The target is a polymerase nucleotidyl transferase domain-containing protein from the Terrabacteria group: MEKRIRDELNILKDIIVDTVPVEQIFLFGSYINGTPHADSDLDIYVVIPENTDIREIDAMKLIHRAIRDKKTMPVDVIVSKRNKFNQRKSTPTIERQIAQEGLLLYG

The starting design is a minibinder of 93 residues: QIIYLQPIIEARRREEGDRILEINVGRAAGPDAPPVPLDPDLPPLVPNLPYLRRSLIDKIGRAMREDAEQDGAVFPSVAEFRAQAEAAIRRLR

Predicted structure:
Amino acid sequence: MEKRIRDELNILKDIIVDTVPVEQIFLFGSYINGTPHADSDLDIYVVIPENTDIREIDAMKLIHRAIRDKKTMPVDVIVSKRNKFNQRKSTPTIERQIAQEGLLLYG
Amino acid sequence: QIIYLQPIIEARRREEGDRILEINVGRAAGPDAPPVPLDPDLPPLVPNLPYLRRSLIDKIGRAMREDAEQDGAVFPSVAEFRAQAEAAIRRLR
């Protein structure tokens, strides 16, 4: 993975961890499964603790606001609480692929 | 015997006005048959529509298709997945 992308991911990871409680962060999508282009999206999946006091969609909004002025490329963010992630990764869903093939950025 | 999996995609409006997609997976009797949830207790993936880029819809569909094929199941193409997601969004009021 290119240094530029790795540096961007590290910056985004730090911002996300400072924004909401985080258990794990994964990179998935083009940078894992394809041949990324210079303007390809970064696809990030964030696992938050089950007891987090805000909804997944509110965590997603907070993260997008926090990274908006720091990102240098398009970023997609999906947020799930721990129990949902664990349930979904044991079935034929996107979370199983992320657990098997995603790049762990934090956790 | 051929195992058919289909996405189950619904769009909905939350009480604060947020528009979301709920994405899950079901088993169908055939490629065009309506799916039954694979696990009725499995909570859906919930992307927020204002932050859901078309490219992410395609990536979700591709990931689900590849995962289903790992189990030997048939799953719709990325184009069919996107069409179902877009249809769900159009039905939202």

The site on the target combines hydrophobic residues (F28, I57, M60, I78, P92, I94) with basic ones (R55, K61, K84, R88, R96) and an acidic group (D41, D43, D76). The binder meets it with two strands, a long loop and a helix. All structures and outcomes here come from computation, and none from an assay. Each trial mutates the best design so far, called the template, which is replaced only when a variant improves on it.

## Trial 1: L45V+A63S

Once L45V+A63S is introduced, the design becomes a weaker predicted binder. Binder loop residue 45 leaves target I78 for R88, while helix residue 63 stays against target I94 and adds a hydrogen bond to Q97. Lost hydrophobic packing may outweigh the new bond, but this trial cannot separate the mutations.

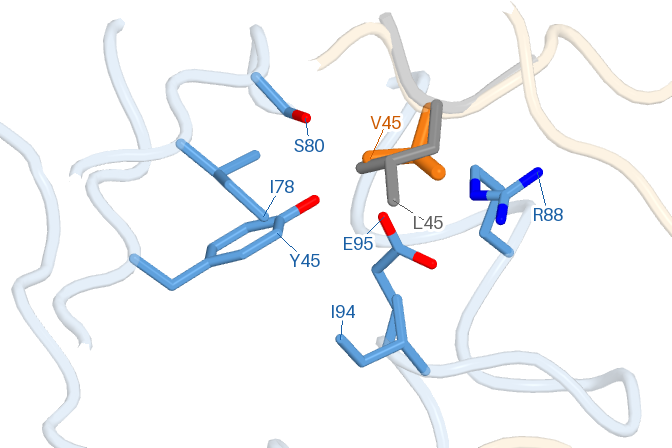
L45V near target Y45, I78 and R88, with the old side chain gray, the new one orange and target residues blue. Dashes in these pictures mark polar contacts in a single prediction; the description keeps to bonds found in a majority of the models.

## Trial 2: L56A

Compared with the template, the L56A variant is predicted to bind worse. In the binder helix, L56 rests against target F28, D76 and I78, whereas alanine reaches only D76. New contacts elsewhere apparently cannot make up for the hydrophobic surface left uncovered.

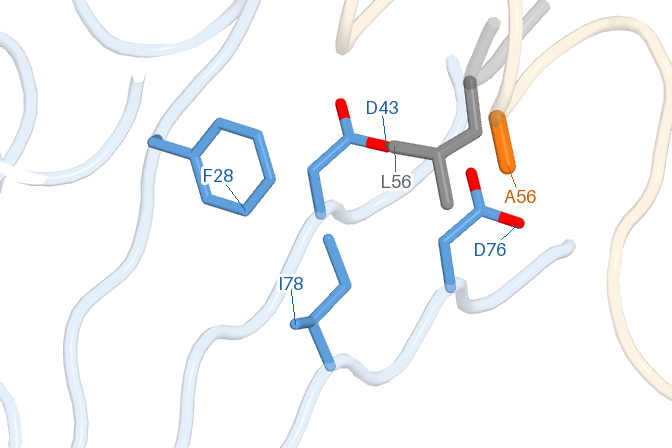
L56A with target F28, D76 and I78.

## Trial 3: V46W+M64I

If we introduce V46W+M64I, we see looser predicted binding. Binder loop residue 46 only grazes the target, even as tryptophan. In the helix, I64 gains packing against target T93, but binder D67 loses its contact with target P92. Either mutation could be responsible.

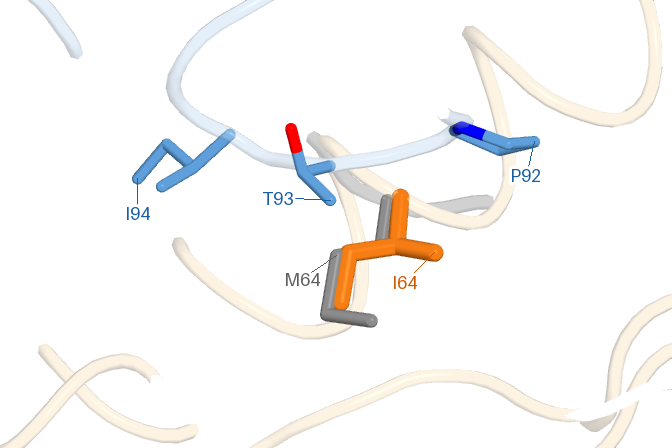
M64I beside target P92, T93 and I94.

## Trial 4: Y51D

Once Y51D is introduced, predicted binding weakens. Y51, in the binder loop, lies against target K61 and H64, and aspartate makes no lasting contact. An acid near a lysine might seem attractive, but the reach and broad face of the ring appear to matter more.

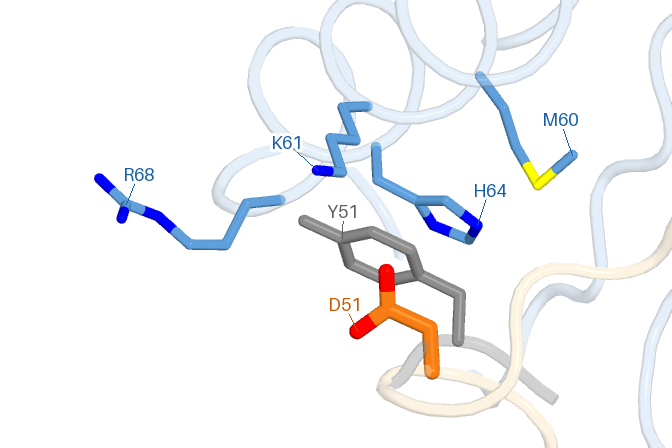
Y51D with target K61 and H64.

## Trial 5: V46L

The V46L variant is judged worse than the template in computed binding. Valine at this loop position skims target M60 and K84, and leucine adds only a glancing approach to E56. These marginal contacts do not explain the loss.

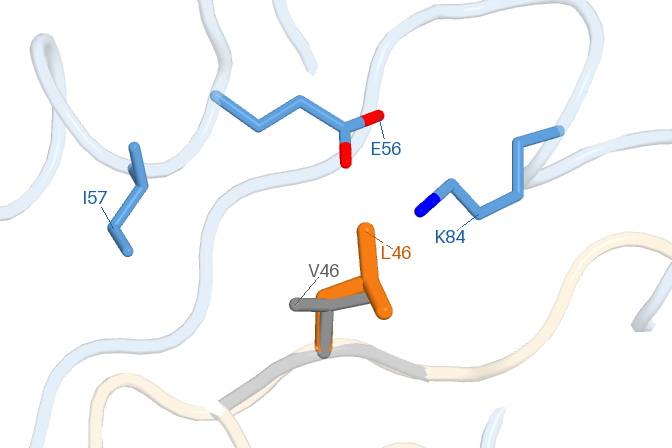
V46L near target E56, I57 and K84.

## Trial 6: D18L+P43D

If we introduce D18L+P43D, predicted binding is far looser. In the template, strand residue D18 forms salt bridges with target R55 and K61 and touches I57. Binder loop residue P43 sits against target K84 and Q87, with a backbone hydrogen bond to R88. Leucine cannot form salt bridges, and aspartate lacks proline's rigidity, so either could be costly. The variant cannot be placed reliably on the target, leaving its contacts unknown.

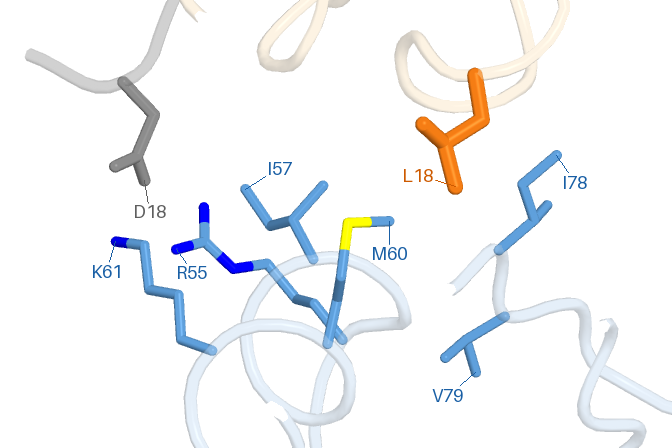
D18L near target R55, I57 and K61, with the variant laid onto the template's pose.

## Trial 7: R14D

Once R14D is introduced, the design becomes a tighter predicted binder. R14, on the binder's first strand, holds a positive charge close to target R55. Aspartate turns that repulsion into a salt bridge, which probably explains the gain. Binder E16, L45 and A63 also gain packing against target R55, I94 and Q97, respectively. R14D is carried forward.

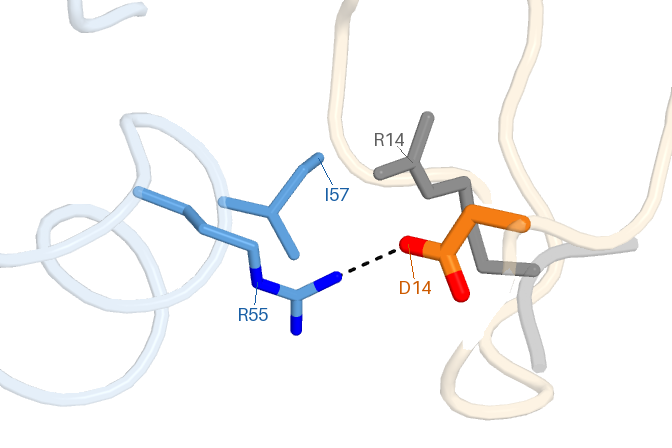
R14D beside target R55 and I57.

## Trial 8: L45Y+I60L

Against the new template, the L45Y+I60L variant is predicted to bind far worse. The new loop tyrosine retains target I78 but loses I94, while helix residue 60 still touches target I94. Binder L56 also loses target F28 and I78. The altered shapes may disrupt packing between loop and helix, though neither mutation is isolated.

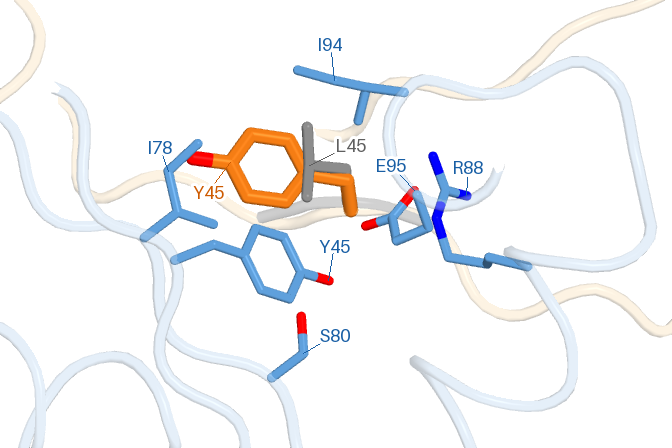
L45Y among target Y45, I78, R88 and I94.

## Trial 9: I60V

If we introduce I60V, we see far looser modelled binding. Valine still meets target I94, but binder I20, A63 and M64 lose contact with target I57, Q97 and T93, respectively. So large an effect from one carbon suggests that isoleucine helps seat the helix.

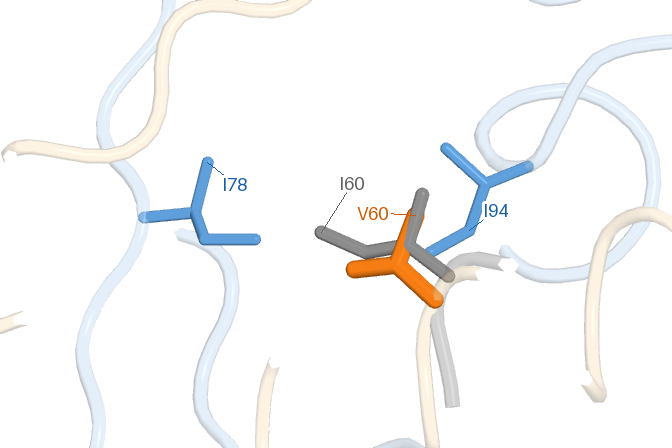
I60V with target I78 and I94.

## Trial 10: N24M

With N24M in place, predicted binding becomes weaker. N24, on the binder's second strand, hydrogen-bonds to target R88, while methionine finds no consistent partner. Binder L38 also loses target P92. The arginine seems better served by a polar amide than by a hydrophobic chain.

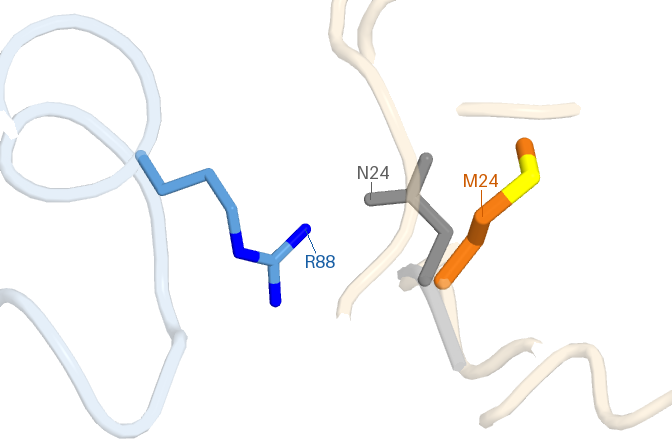
N24M beside target R88.

## Trial 11: L45V

The L45V variant is judged far worse than the template in predicted binding. Leucine spans target I78 and I94, whereas valine touches R88 instead, probably because it is too short to fill the same space. This isolates one mutation from trial 1 and shows that, on this template, it is harmful alone.

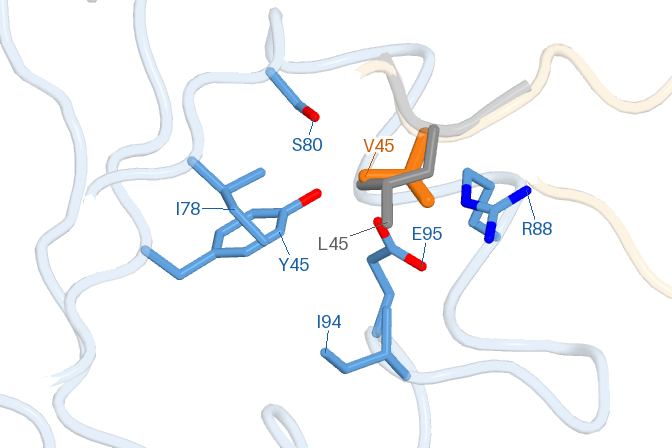
L45V with target I78, R88 and I94.

## Trial 12: N48D

If we introduce N48D, we see tighter predicted binding. This binder loop residue shifts from target I57 to M60. Meanwhile binder I20 loses target I57, and binder L45 and I60 lose target I94. A negative charge may suit nearby target K61, but no salt bridge appears, and the contacts leave the gain unexplained. N48D joins R14D in the template.

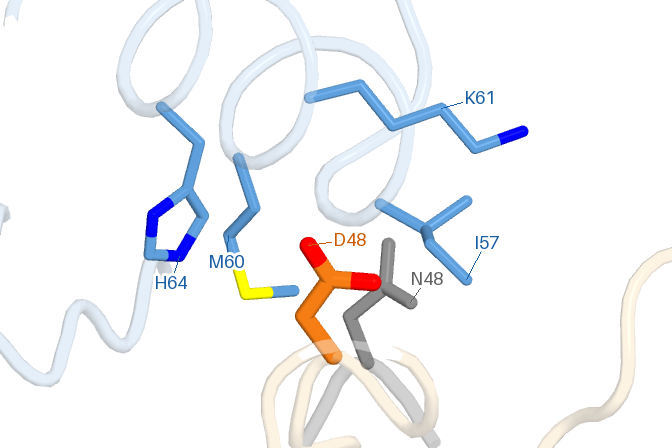
N48D near target I57, M60 and K61.

## Trial 13: R53P

Once R53P is introduced, the design becomes a far weaker predicted binder. In the template's loop, R53 forms salt bridges with target D41 and D76, while proline merely brushes D76. Leaving these acids without the arginine is the likely cost, and proline may also strain the backbone.

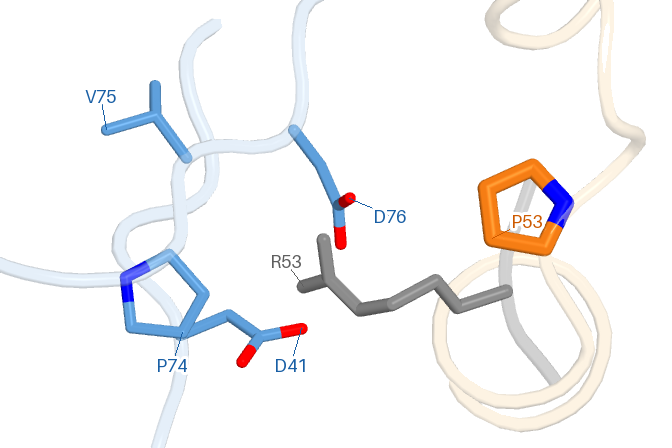
R53P with target D41, P74 and D76.

## Trial 14: L45Q

Set against the template, the L45Q variant is predicted to bind far worse. Glutamine keeps the loop's contact with target I78 and adds hydrogen bonds to target Y45, S80 and E95. The contacts alone would suggest a gain. One possible explanation is that these bonds do not repay the cost of stripping water from an amide.

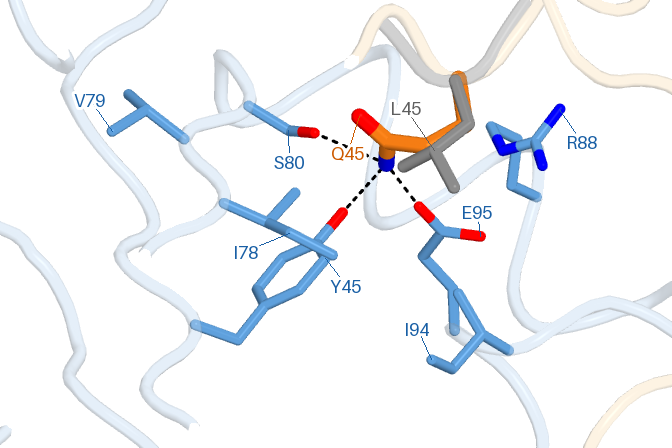
L45Q among target Y45, I78, S80 and E95.

## Trial 15: R53K

If we introduce R53K, computed binding loosens. Lysine preserves the salt bridges to target D41 and D76 but loses arginine's packing against D41. The penalty is milder than with proline, suggesting that charge does part of the work and the flat guanidinium group adds to it.

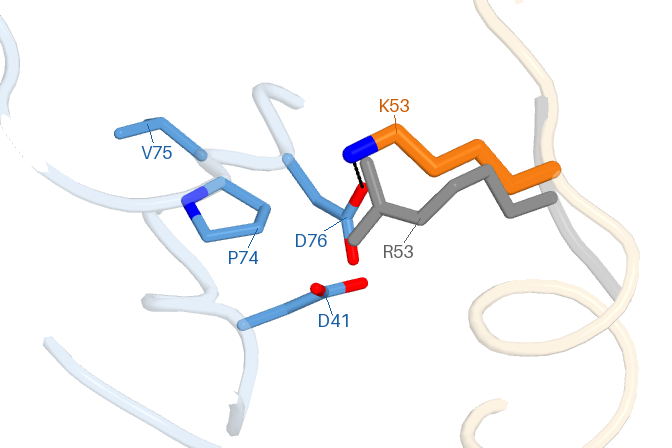
R53K with target D41 and D76.

## Trial 16: D48F+D67G

Once D48F+D67G is introduced, predicted binding becomes tighter. Binder residue 48 moves from target M60 to I57 and K61, and binder I20 regains target I57. In the helix, glycine gives up D67's packing against target P92 and R96, its salt bridge to R96 and its hydrogen bonds to T93 and R96. An aromatic ring against isoleucine and the hydrocarbon stem of lysine may outweigh those losses, but neither mutation is tested alone. Both are carried forward.

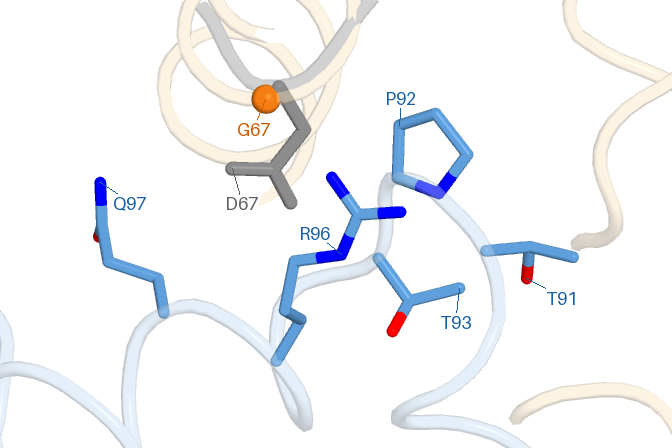
D67G near target P92, T93 and R96.

## Trial 17: Y51Q+A63E

The Y51Q+A63E variant is judged worse than the new template in modelled binding. Binder Q51 keeps target H64 but loses K61, while binder E63 touches target I94 and Q97 as alanine does. Binder L56 also loses target I78, and binder K59 its salt bridge to target D41. The result agrees with trial 4 on the value of tyrosine, although A63E may contribute.

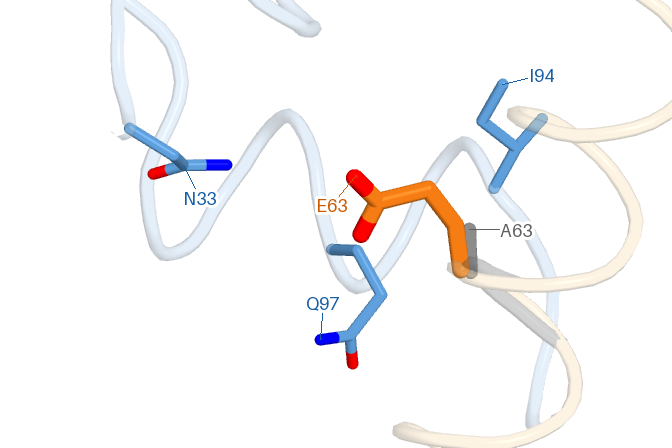
A63E with target N33, I94 and Q97.

## Trial 18: R62H

If we introduce R62H, predicted binding holds about steady. Binder helix residue R62 has no persistent target contact, and histidine only skirts target N33 and Q97. The position appears peripheral, and the template keeps its arginine.

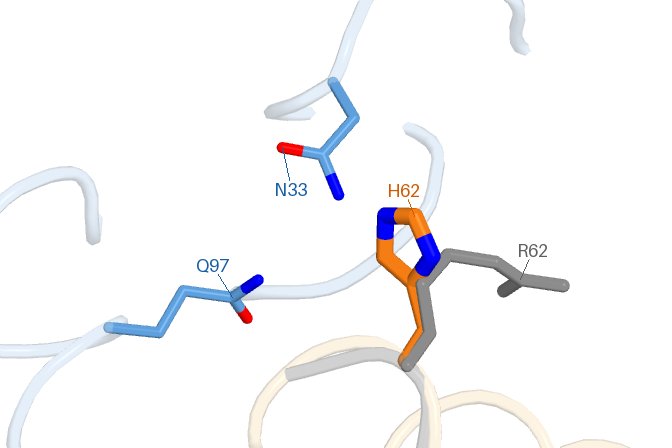
R62H near target N33 and Q97.

## The best design

The best design carries R14D+N48F+D67G relative to the start and is predicted to bind far better: QIIYLQPIIEARRDEEGDRILEINVGRAAGPDAPPVPLDPDLPPLVPFLPYLRRSLIDKIGRAMREGAEQDGAVFPSVAEFRAQAEAAIRRLR

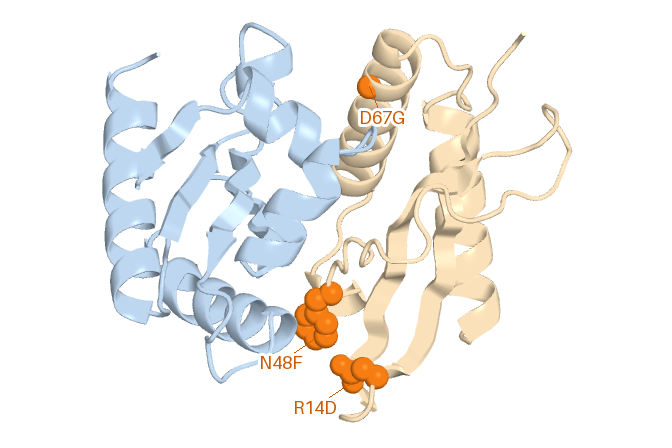
The final complex, with the target pale blue, the binder pale orange and side chains that differ from the start as orange spheres.

The predictions favor a binder that matches each charged region of this target. Binder acids D14 and D18 pair with target R55, D18 also with target K61, and binder D71 with target R96. Binder R53 and K59 answer target D41, D43 and D76, with arginine preferred to lysine at 53. A polar N24 on the binder supplies a hydrogen bond to target R88.

They also favor closely fitted hydrophobic side chains. Binder L56 covers target F28 and I78, and leucine at binder position 45 and isoleucine at 60 outperform the replacements tried, although neither shows a steady target contact in the final model. Aromatic binder residues suit target I57, K61 and H64: tyrosine at 51 and phenylalanine at 48, the latter supported only together with D67G.

The predictions argue against a positive charge at binder position 14, shorter side chains at 45, 56 or 60, glutamine at 45, larger ones at 46, and loss of the ring at 51 or the charge at 53. Extra hydrogen bonds are no assurance of better predicted binding when they come at the expense of hydrophobic fit.